The target is an HPt domain-containing protein from Micrococcaceae.

Target sequence: MNADPVGVDPAVLSRLRLELDDDEGWFLFLRNFLNHLPRRIDKLRRGLAGADYEVSMDAVLSLKISCQMVGAERLAAMALQLQQSLLVGPDGGLCEIPGLEQVLGEISVLAGETAFVLEARVAQER

Starting minibinder sequence: MVEFEVKEYLEKIKESNFKDLKVFKDFKLFLLKHGISFKQLLKLIKKFKFNAKKYIFEIGVKF

In silico complex, binder last:
């Protein structure tokens, strides 16, 4: 089953539902994901703005893994791509990342689209 | 072996009653180092007979 290029892989969401064993748990998990998503992106922006390798790496890993859990495969892939660009600089900080502002913009747009799809899916399944 | 180390992390998390945030952070970095996706992690959680529902919730909050 192929993932939606913008949104969420419905097979992953269905598997998550089975693992969580009930609808209430599934809804709670998705609500928690949606609540954390802006904070994870904000932490990523702050880590990158501060050229802080550890904060940036932790934030991008959190984004990637949480997206994998709900089937947000495109956003997870963007997080992976950004994670692979994180390099320790000569002063122990973070090397310059070409096109960083564009990448963050794309992540923010896709995160909004991902949240919209998940919100719609939750409303549909109630 | 990578699978054994995953099992050890899962055991440490359980022994701390899911409260040791440093173990979660170390585990997250371990998964990155070895390229372990959440799908692969979930398979290992089930293979080693850990409570999948509990770990899904805790990882979703703490990672």
């Amino acid at each position: 089953m192929n993932a939606d290029p913008v949104g969420v892989d419905p097979a992953v969401l269905s598997r998550l539902r089975l693992e969580l064993d009930d609808d209430e748990g599934w809804f709670l998990f998705l609500r928690n994901f949606l609540n954390h998503l802006p904070r994870r992106i904000d932490k990523l922006r702050r880590g990158l703005a501060g050229a802080d390798y550890e904060v940036s790496m932790d934030a991008v890993l959190s984004l990637k893994i949480s997206c994998q859990m709900v089937g947000a495969e495109r956003l997870a892939a963007m997080a992976l791509q950004l994670q692979q660009s994180l390099l320790v600089g000569p002063d122990g900080g973070l090397c310059e990342i070409p096109g960083l502002e564009q990448v963050l913009g794309e992540i923010s747009v896709l995160a909004g689209e991902t949240a919209f799809v998940l919100e719609a899916r939750v409303a549909q399944e109630r | 072996m990578v699978e054994f180390e995953v099992k050890e992390y899962l055991e440490k998390i359980k022994e701390s009653n899911f409260k040791d945030l440093k173990v979660f952070k170390d585990f997250k970095l371990f998964l990155l180092k070895h390229g372990i996706s959440f799908k692969q992690l979930l398979k290992l959680i089930k293979k080693f007979k850990f409570n999948a529902k509990k770990y899904i919730f805790e990882i979703g909050v703490k990672f």

All structures and binding outcomes here are computational predictions, and none comes from an experiment.

## Variant 1: S37L+A52K

Binder Ser37 sits in a loop and grazes target Gln68, while Ala52 in helix 4 just reaches target Glu19. After S37L+A52K, the binder is expected to bind as before, so the starting design remains the current lead.

Lys52 forms a salt bridge with Glu19, and Leu37 finds no stable partner. Elsewhere, binder Leu32, Phe38 and Ile56 lose their contacts with target Gln83, Gln68 and Glu19, respectively. These losses may offset the new charge pair.

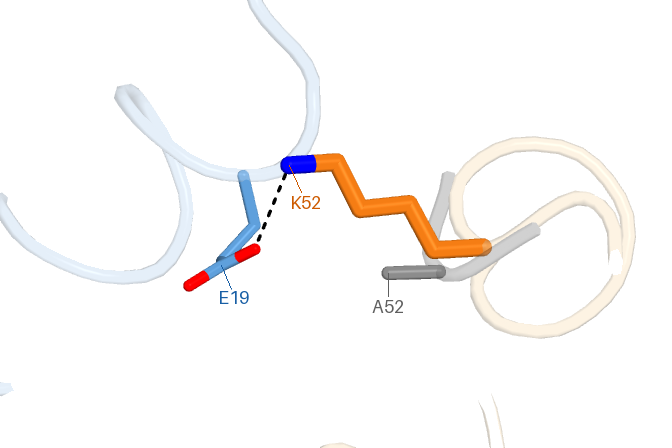
A52K beside target Glu19, with the old side chain in gray, the new one in orange and the target in blue. Each close-up shows one of several predicted models, with close polar atoms joined by dashes; only those that persist from model to model count as bonds in the text.

## Variant 2: K28R+S37F

Binder Lys28 in helix 2 forms a salt bridge with target Asp58, hydrogen-bonds to Ser62 and lies against Leu61 and Ile65; binder Ser37 only brushes Gln68. K28R+S37F seems to diminish predicted affinity sharply, and the pair is dropped.

Arg28 keeps the salt bridge and nonpolar contacts but loses the Ser62 bond, while Phe37 makes no lasting contact. Binder Leu32 also leaves target Met57, and binder Phe38 loses its backbone hydrogen bond to Gln68. Arginine's broader tip may fit poorly here, but its effect cannot be separated from that of Phe37.

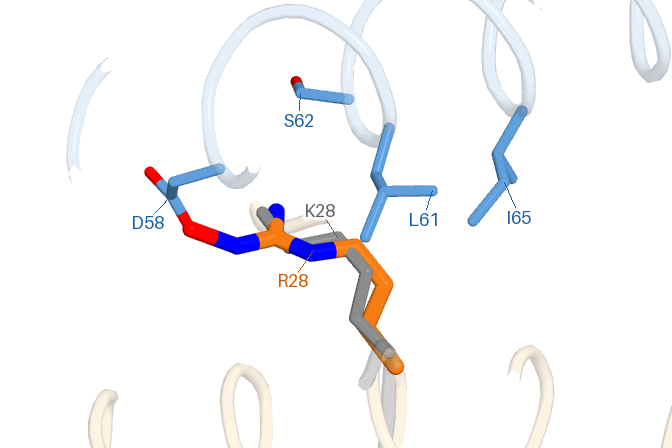
K28R with target Asp58, Leu61, Ser62 and Ile65.

## Variant 3: L29K

Binder Leu29, in helix 2, makes only glancing contact with target Leu61. With L29K, the binder is predicted to perform like the current lead, which stays in place.

Lys29 reaches target Glu54 and forms a salt bridge. Charge pairs at the edge of an interface often add little because water already solvates both partners well, which may be the case here.

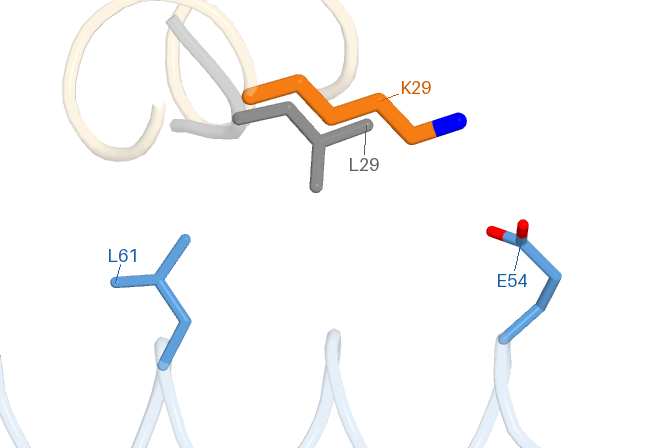
L29K with target Glu54 and Leu61.

## Variant 4: K28Q

K28Q puts a neutral amide in place of the binder lysine that engages target Asp58, Leu61, Ser62 and Ile65. This variant's modelled binding is weaker than that of the current lead, so Lys28 stays.

Gln28 rests against Leu61 and hydrogen-bonds to its backbone, but the salt bridge, the Ser62 bond and the Ile65 contact are gone. Binder Leu32 again loses target Met57. Taken with the arginine variant, this suggests that lysine suits the site because it can serve Asp58 and Ser62 together.

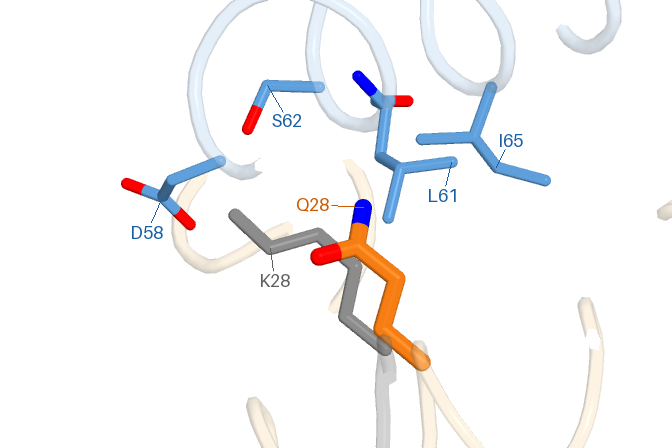
K28Q with target Asp58, Leu61, Ser62 and Ile65.

## Variant 5: V61E

Binder Val61, late in helix 4, lies just within reach of target Asn32 and Arg40. After V61E, the binder is predicted to bind more tightly, and this variant becomes the current lead.

Glu61 hydrogen-bonds to target Asn32 and His36 and rests against the histidine. Valine has no side-chain group that can bond to this polar patch, so the gain plausibly comes from a longer residue whose carboxylate accepts hydrogen bonds.

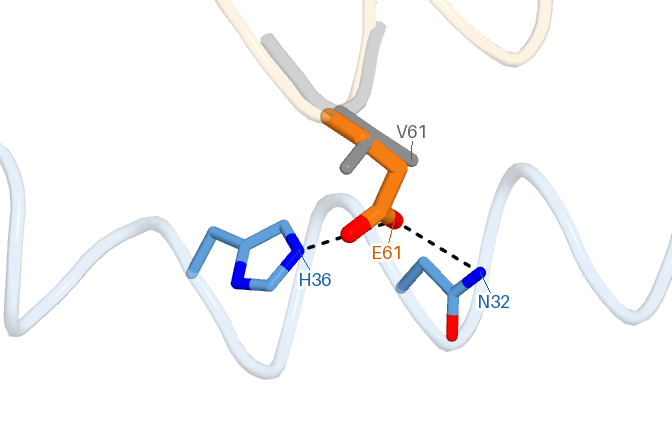
V61E with target Asn32 and His36.

## Variant 6: S37T

S37T adds a methyl group to the binder's loop serine, which skims target Gln68. The mutation seems to leave predicted affinity intact and is not carried forward.

Thr37 touches Gln68 as lightly as serine does. The hydroxyl is preserved, and the extra methyl apparently finds nothing to bury itself against.

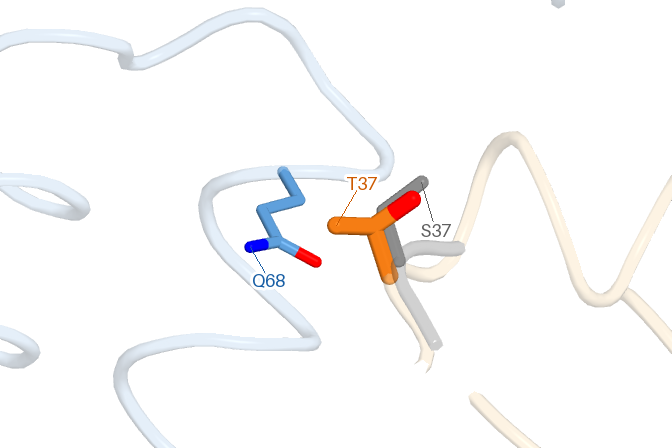
S37T with target Gln68.

## Variant 7: K39Q+K43E

Binder Lys39 and Lys43 lie a turn apart in helix 3, and neither holds a stable contact with the target. With K39Q+K43E, the binder is predicted to outperform the current lead, and both mutations are carried forward alongside V61E.

Gln39 hydrogen-bonds to target Arg15 and to the backbone of Gln68, while Glu43 only brushes Arg15. The new bonds may account for the gain, and removing positive charge near the arginine could also help. Neither mutation is assessed alone, so the credit belongs to the pair.

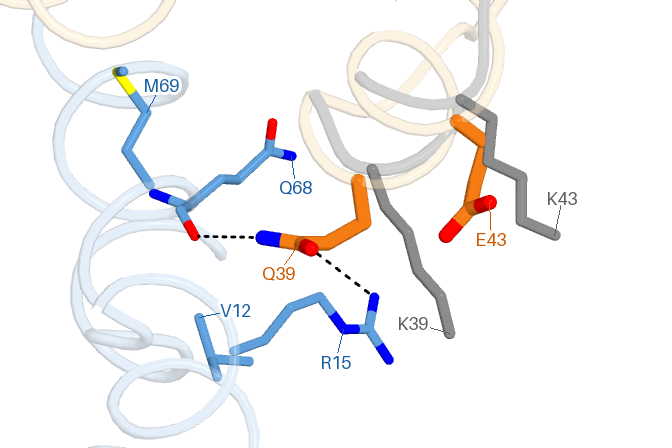
K39Q+K43E with target Val12, Arg15, Gln68 and Met69.

## Variant 8: E61K

E61K reverses the charge of the binder glutamate that bonds to target Asn32 and His36. Computed binding for this variant is weaker than that of the current lead, and Glu61 is retained.

Lys61 makes no persistent contact with the target, so the lost hydrogen bonds are the simplest explanation. Binder Lys46 also ends up near target Arg15, where the like charges may repel.

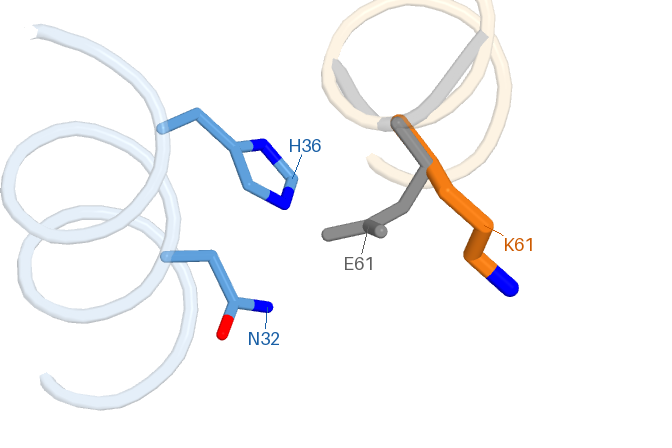
E61K with target Asn32 and His36.

## Variant 9: S37T

Binder Ser37 still grazes target Gln68, whose backbone now bonds to binder Gln39. After S37T in this setting, the binder is predicted to bind as before, and the current lead is unchanged.

Thr37 keeps the same faint contact. The nearby changes in helix 3 do not appear to give this loop position a larger role.

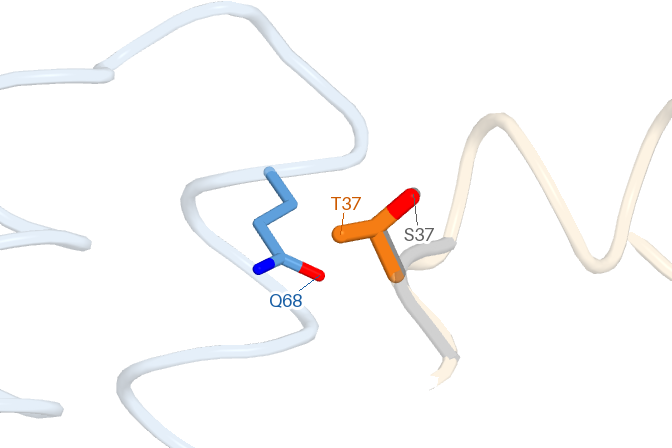
S37T beside target Gln68.

## Variant 10: E61L

E61L replaces the binder's hydrogen-bonding partner for target Asn32 and His36 with a nonpolar side chain of similar size. It seems to diminish predicted affinity and is set aside.

Binder Leu61 makes only marginal contact with target Asn32, His36 and Arg40. Like the original valine, it cannot bond to them through its side chain, which suggests that occupying the space is not enough.

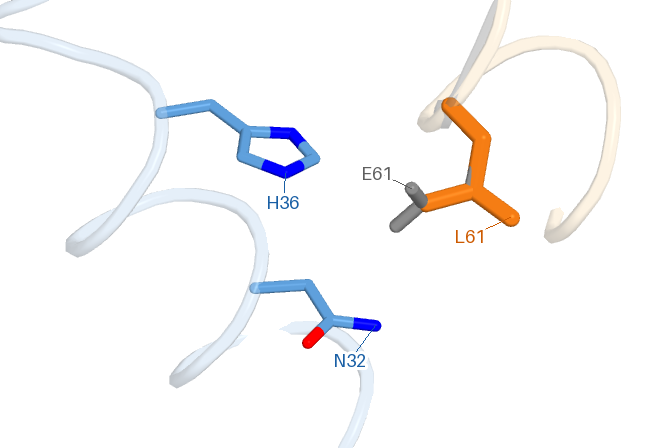
E61L with target Asn32 and His36.

## Variant 11: E61W

E61W puts a large aromatic ring where binder Glu61 meets target Asn32 and His36. The resulting binder is expected to underperform the current lead, so the glutamate stays.

Trp61 lies against target Leu28, Phe29 and Asn32 but makes none of the glutamate's hydrogen bonds, and binder Lys46 again approaches target Arg15. The added packing apparently fails to compensate. Valine, lysine, leucine and tryptophan all lack those bonds, and all fall behind glutamate in the predictions.

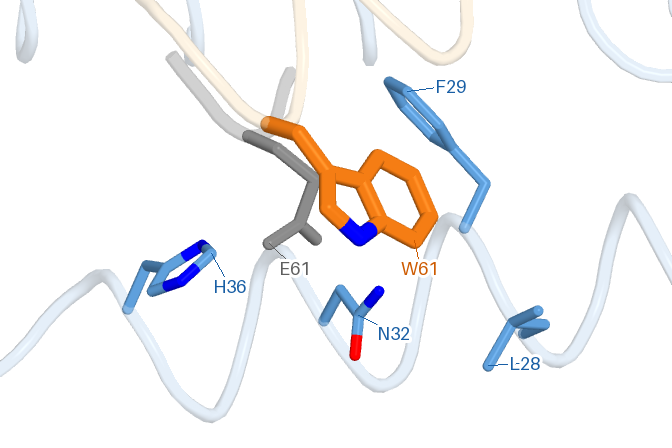
E61W with target Leu28, Phe29, Asn32 and His36.

## Variant 12: L32G

In the current lead, binder Leu32 in helix 2 rests against target Leu61 and Gln83, and L32G removes that side chain. This variant's predicted binding is stronger, making it the new lead.

Gly32 hydrogen-bonds through its backbone to Gln83. Binder Lys28 gives up target Ile65 but now lies against Asp58 and bonds to its backbone. Removing bulk may let helix 2 settle more closely against the target, enough to outweigh both the lost packing and glycine's usual cost to helix stability.

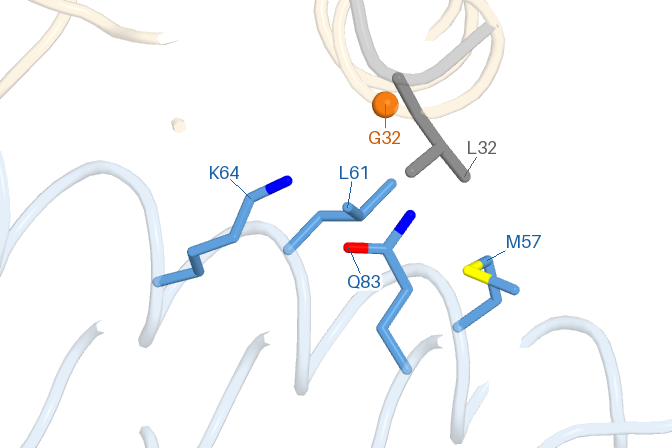
L32G with target Met57, Leu61, Lys64 and Gln83.

## Variant 13: F57M

Binder Phe57 in helix 4 covers a nonpolar patch formed by target Leu20, Gly25, Leu28 and Phe29. After F57M, the binder is expected to bind about as well as before, and the current lead keeps Phe57.

Binder Met57 holds on to Leu20 and Phe29 only, suggesting that a flexible hydrophobic chain can stand in for the ring. Binder Glu61 also loses its bond to target Asn32 and its packing against His36, though the hydrogen bond to His36 remains. The contacts do not explain why these losses cost so little.

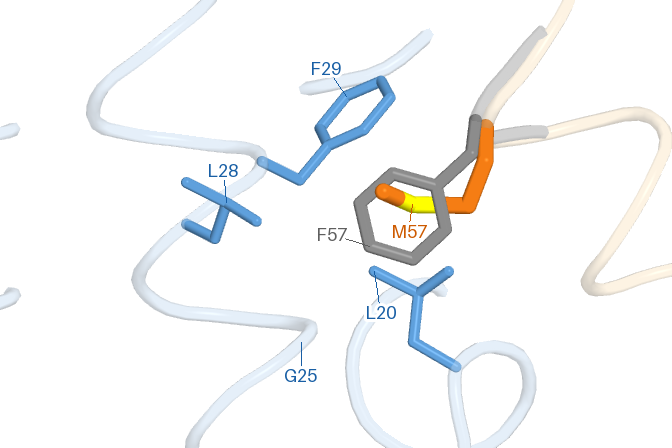
F57M with target Leu20, Gly25, Leu28 and Phe29.

## Variant 14: I59F

Binder Ile59, also in helix 4, leans on target Met69. I59F seems to leave computed affinity intact and is not adopted.

Phe59 contacts the same methionine, while binder Ile56 loses its own contact with it and binder Glu43 gains a salt bridge to target Arg15. These shifts may balance, and either hydrophobic residue appears adequate beside Met69.

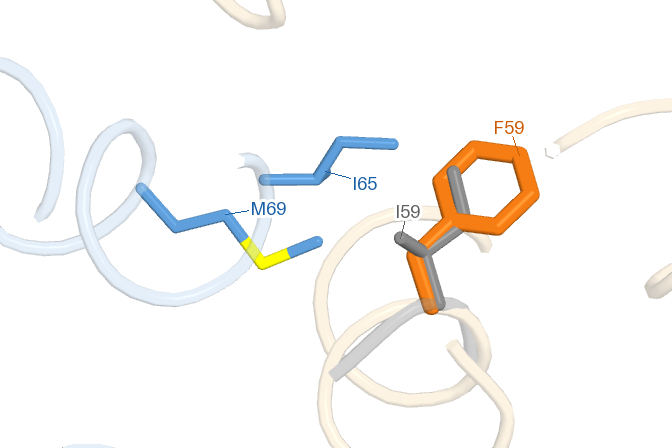
I59F with target Ile65 and Met69.

## Variant 15: S37D

S37D brings a negative charge to the binder loop, where serine lightly touches target Gln68. The binder is predicted to perform like the current lead, which keeps its serine.

Asp37 stays on the fringe of Gln68, and binder Gln39 loses its hydrogen bond to that residue's backbone. This hints that the bond is not essential by itself.

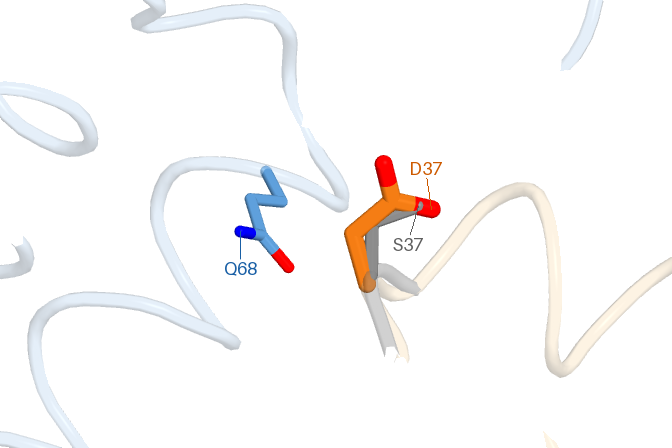
S37D with target Gln68.

## Variant 16: S37T

S37T is now made in the lead that includes Gly32, where binder Ser37 still only skims target Gln68. Modelled binding for this variant is on par with that of the current lead, and the mutation is not kept.

Thr37 again makes the same slight contact, consistent with a peripheral position that tolerates small polar residues.

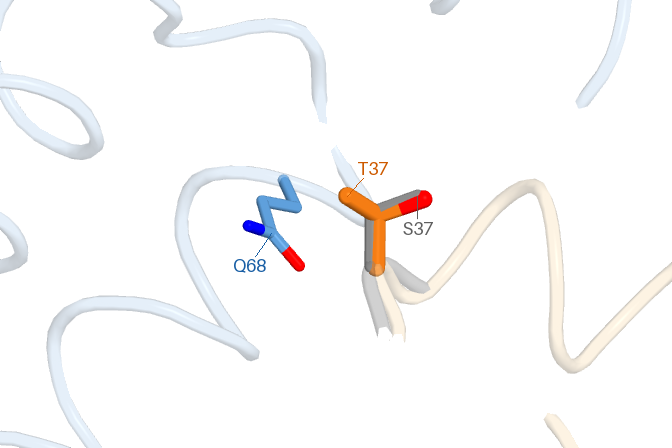
S37T next to target Gln68.

## Best design

The best design carries L32G+K39Q+K43E+V61E. It is predicted to bind far better than the starting design, and its interface is modelled with confidence.

Final sequence: MVEFEVKEYLEKIKESNFKDLKVFKDFKLFLGKHGISFQQLLELIKKFKFNAKKYIFEIGEKF

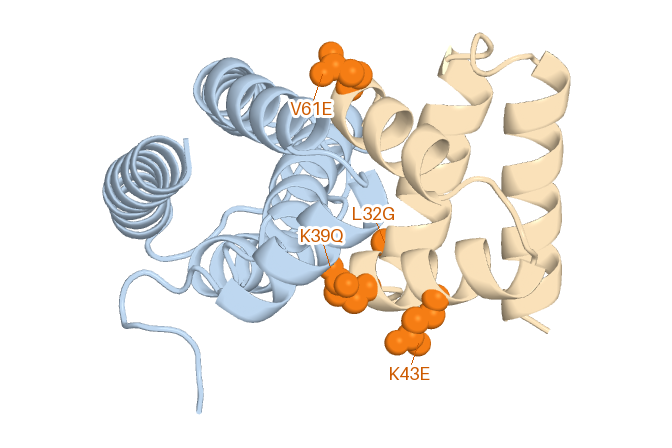
The whole final complex, with the target in pale blue, the binder in pale orange and the side chains that differ from the start as orange spheres.

## What this target wants from a binder

The predictions favor hydrophobic packing flanked by well-matched polar groups. Binder Phe38, Ile56, Phe57, Ile59 and Phe63 cover nonpolar target residues including Leu16, Leu20, Phe29, Ile65 and Met69, with methionine tolerated at 57 and phenylalanine at 59. Binder Lys46 and Lys53 pair with target Glu19 and Asp22, although no variant tests their contribution.

The clearest preferences in the binder are lysine at 28, for target Asp58 and Ser62; glutamate at 61, for target His36 and Asn32; and glycine over leucine at 32, where the backbone can reach target Gln83. Near target Arg15, binder Gln39 and Glu43 are together favored over lysines.

The predictions argue against nonpolar or positive side chains at 61, glutamine at 28, and above all the combination K28R+S37F. Small polar swaps at 37 and an extra salt bridge from 29 bring no expected gain, nor does one from 52 when paired with S37L.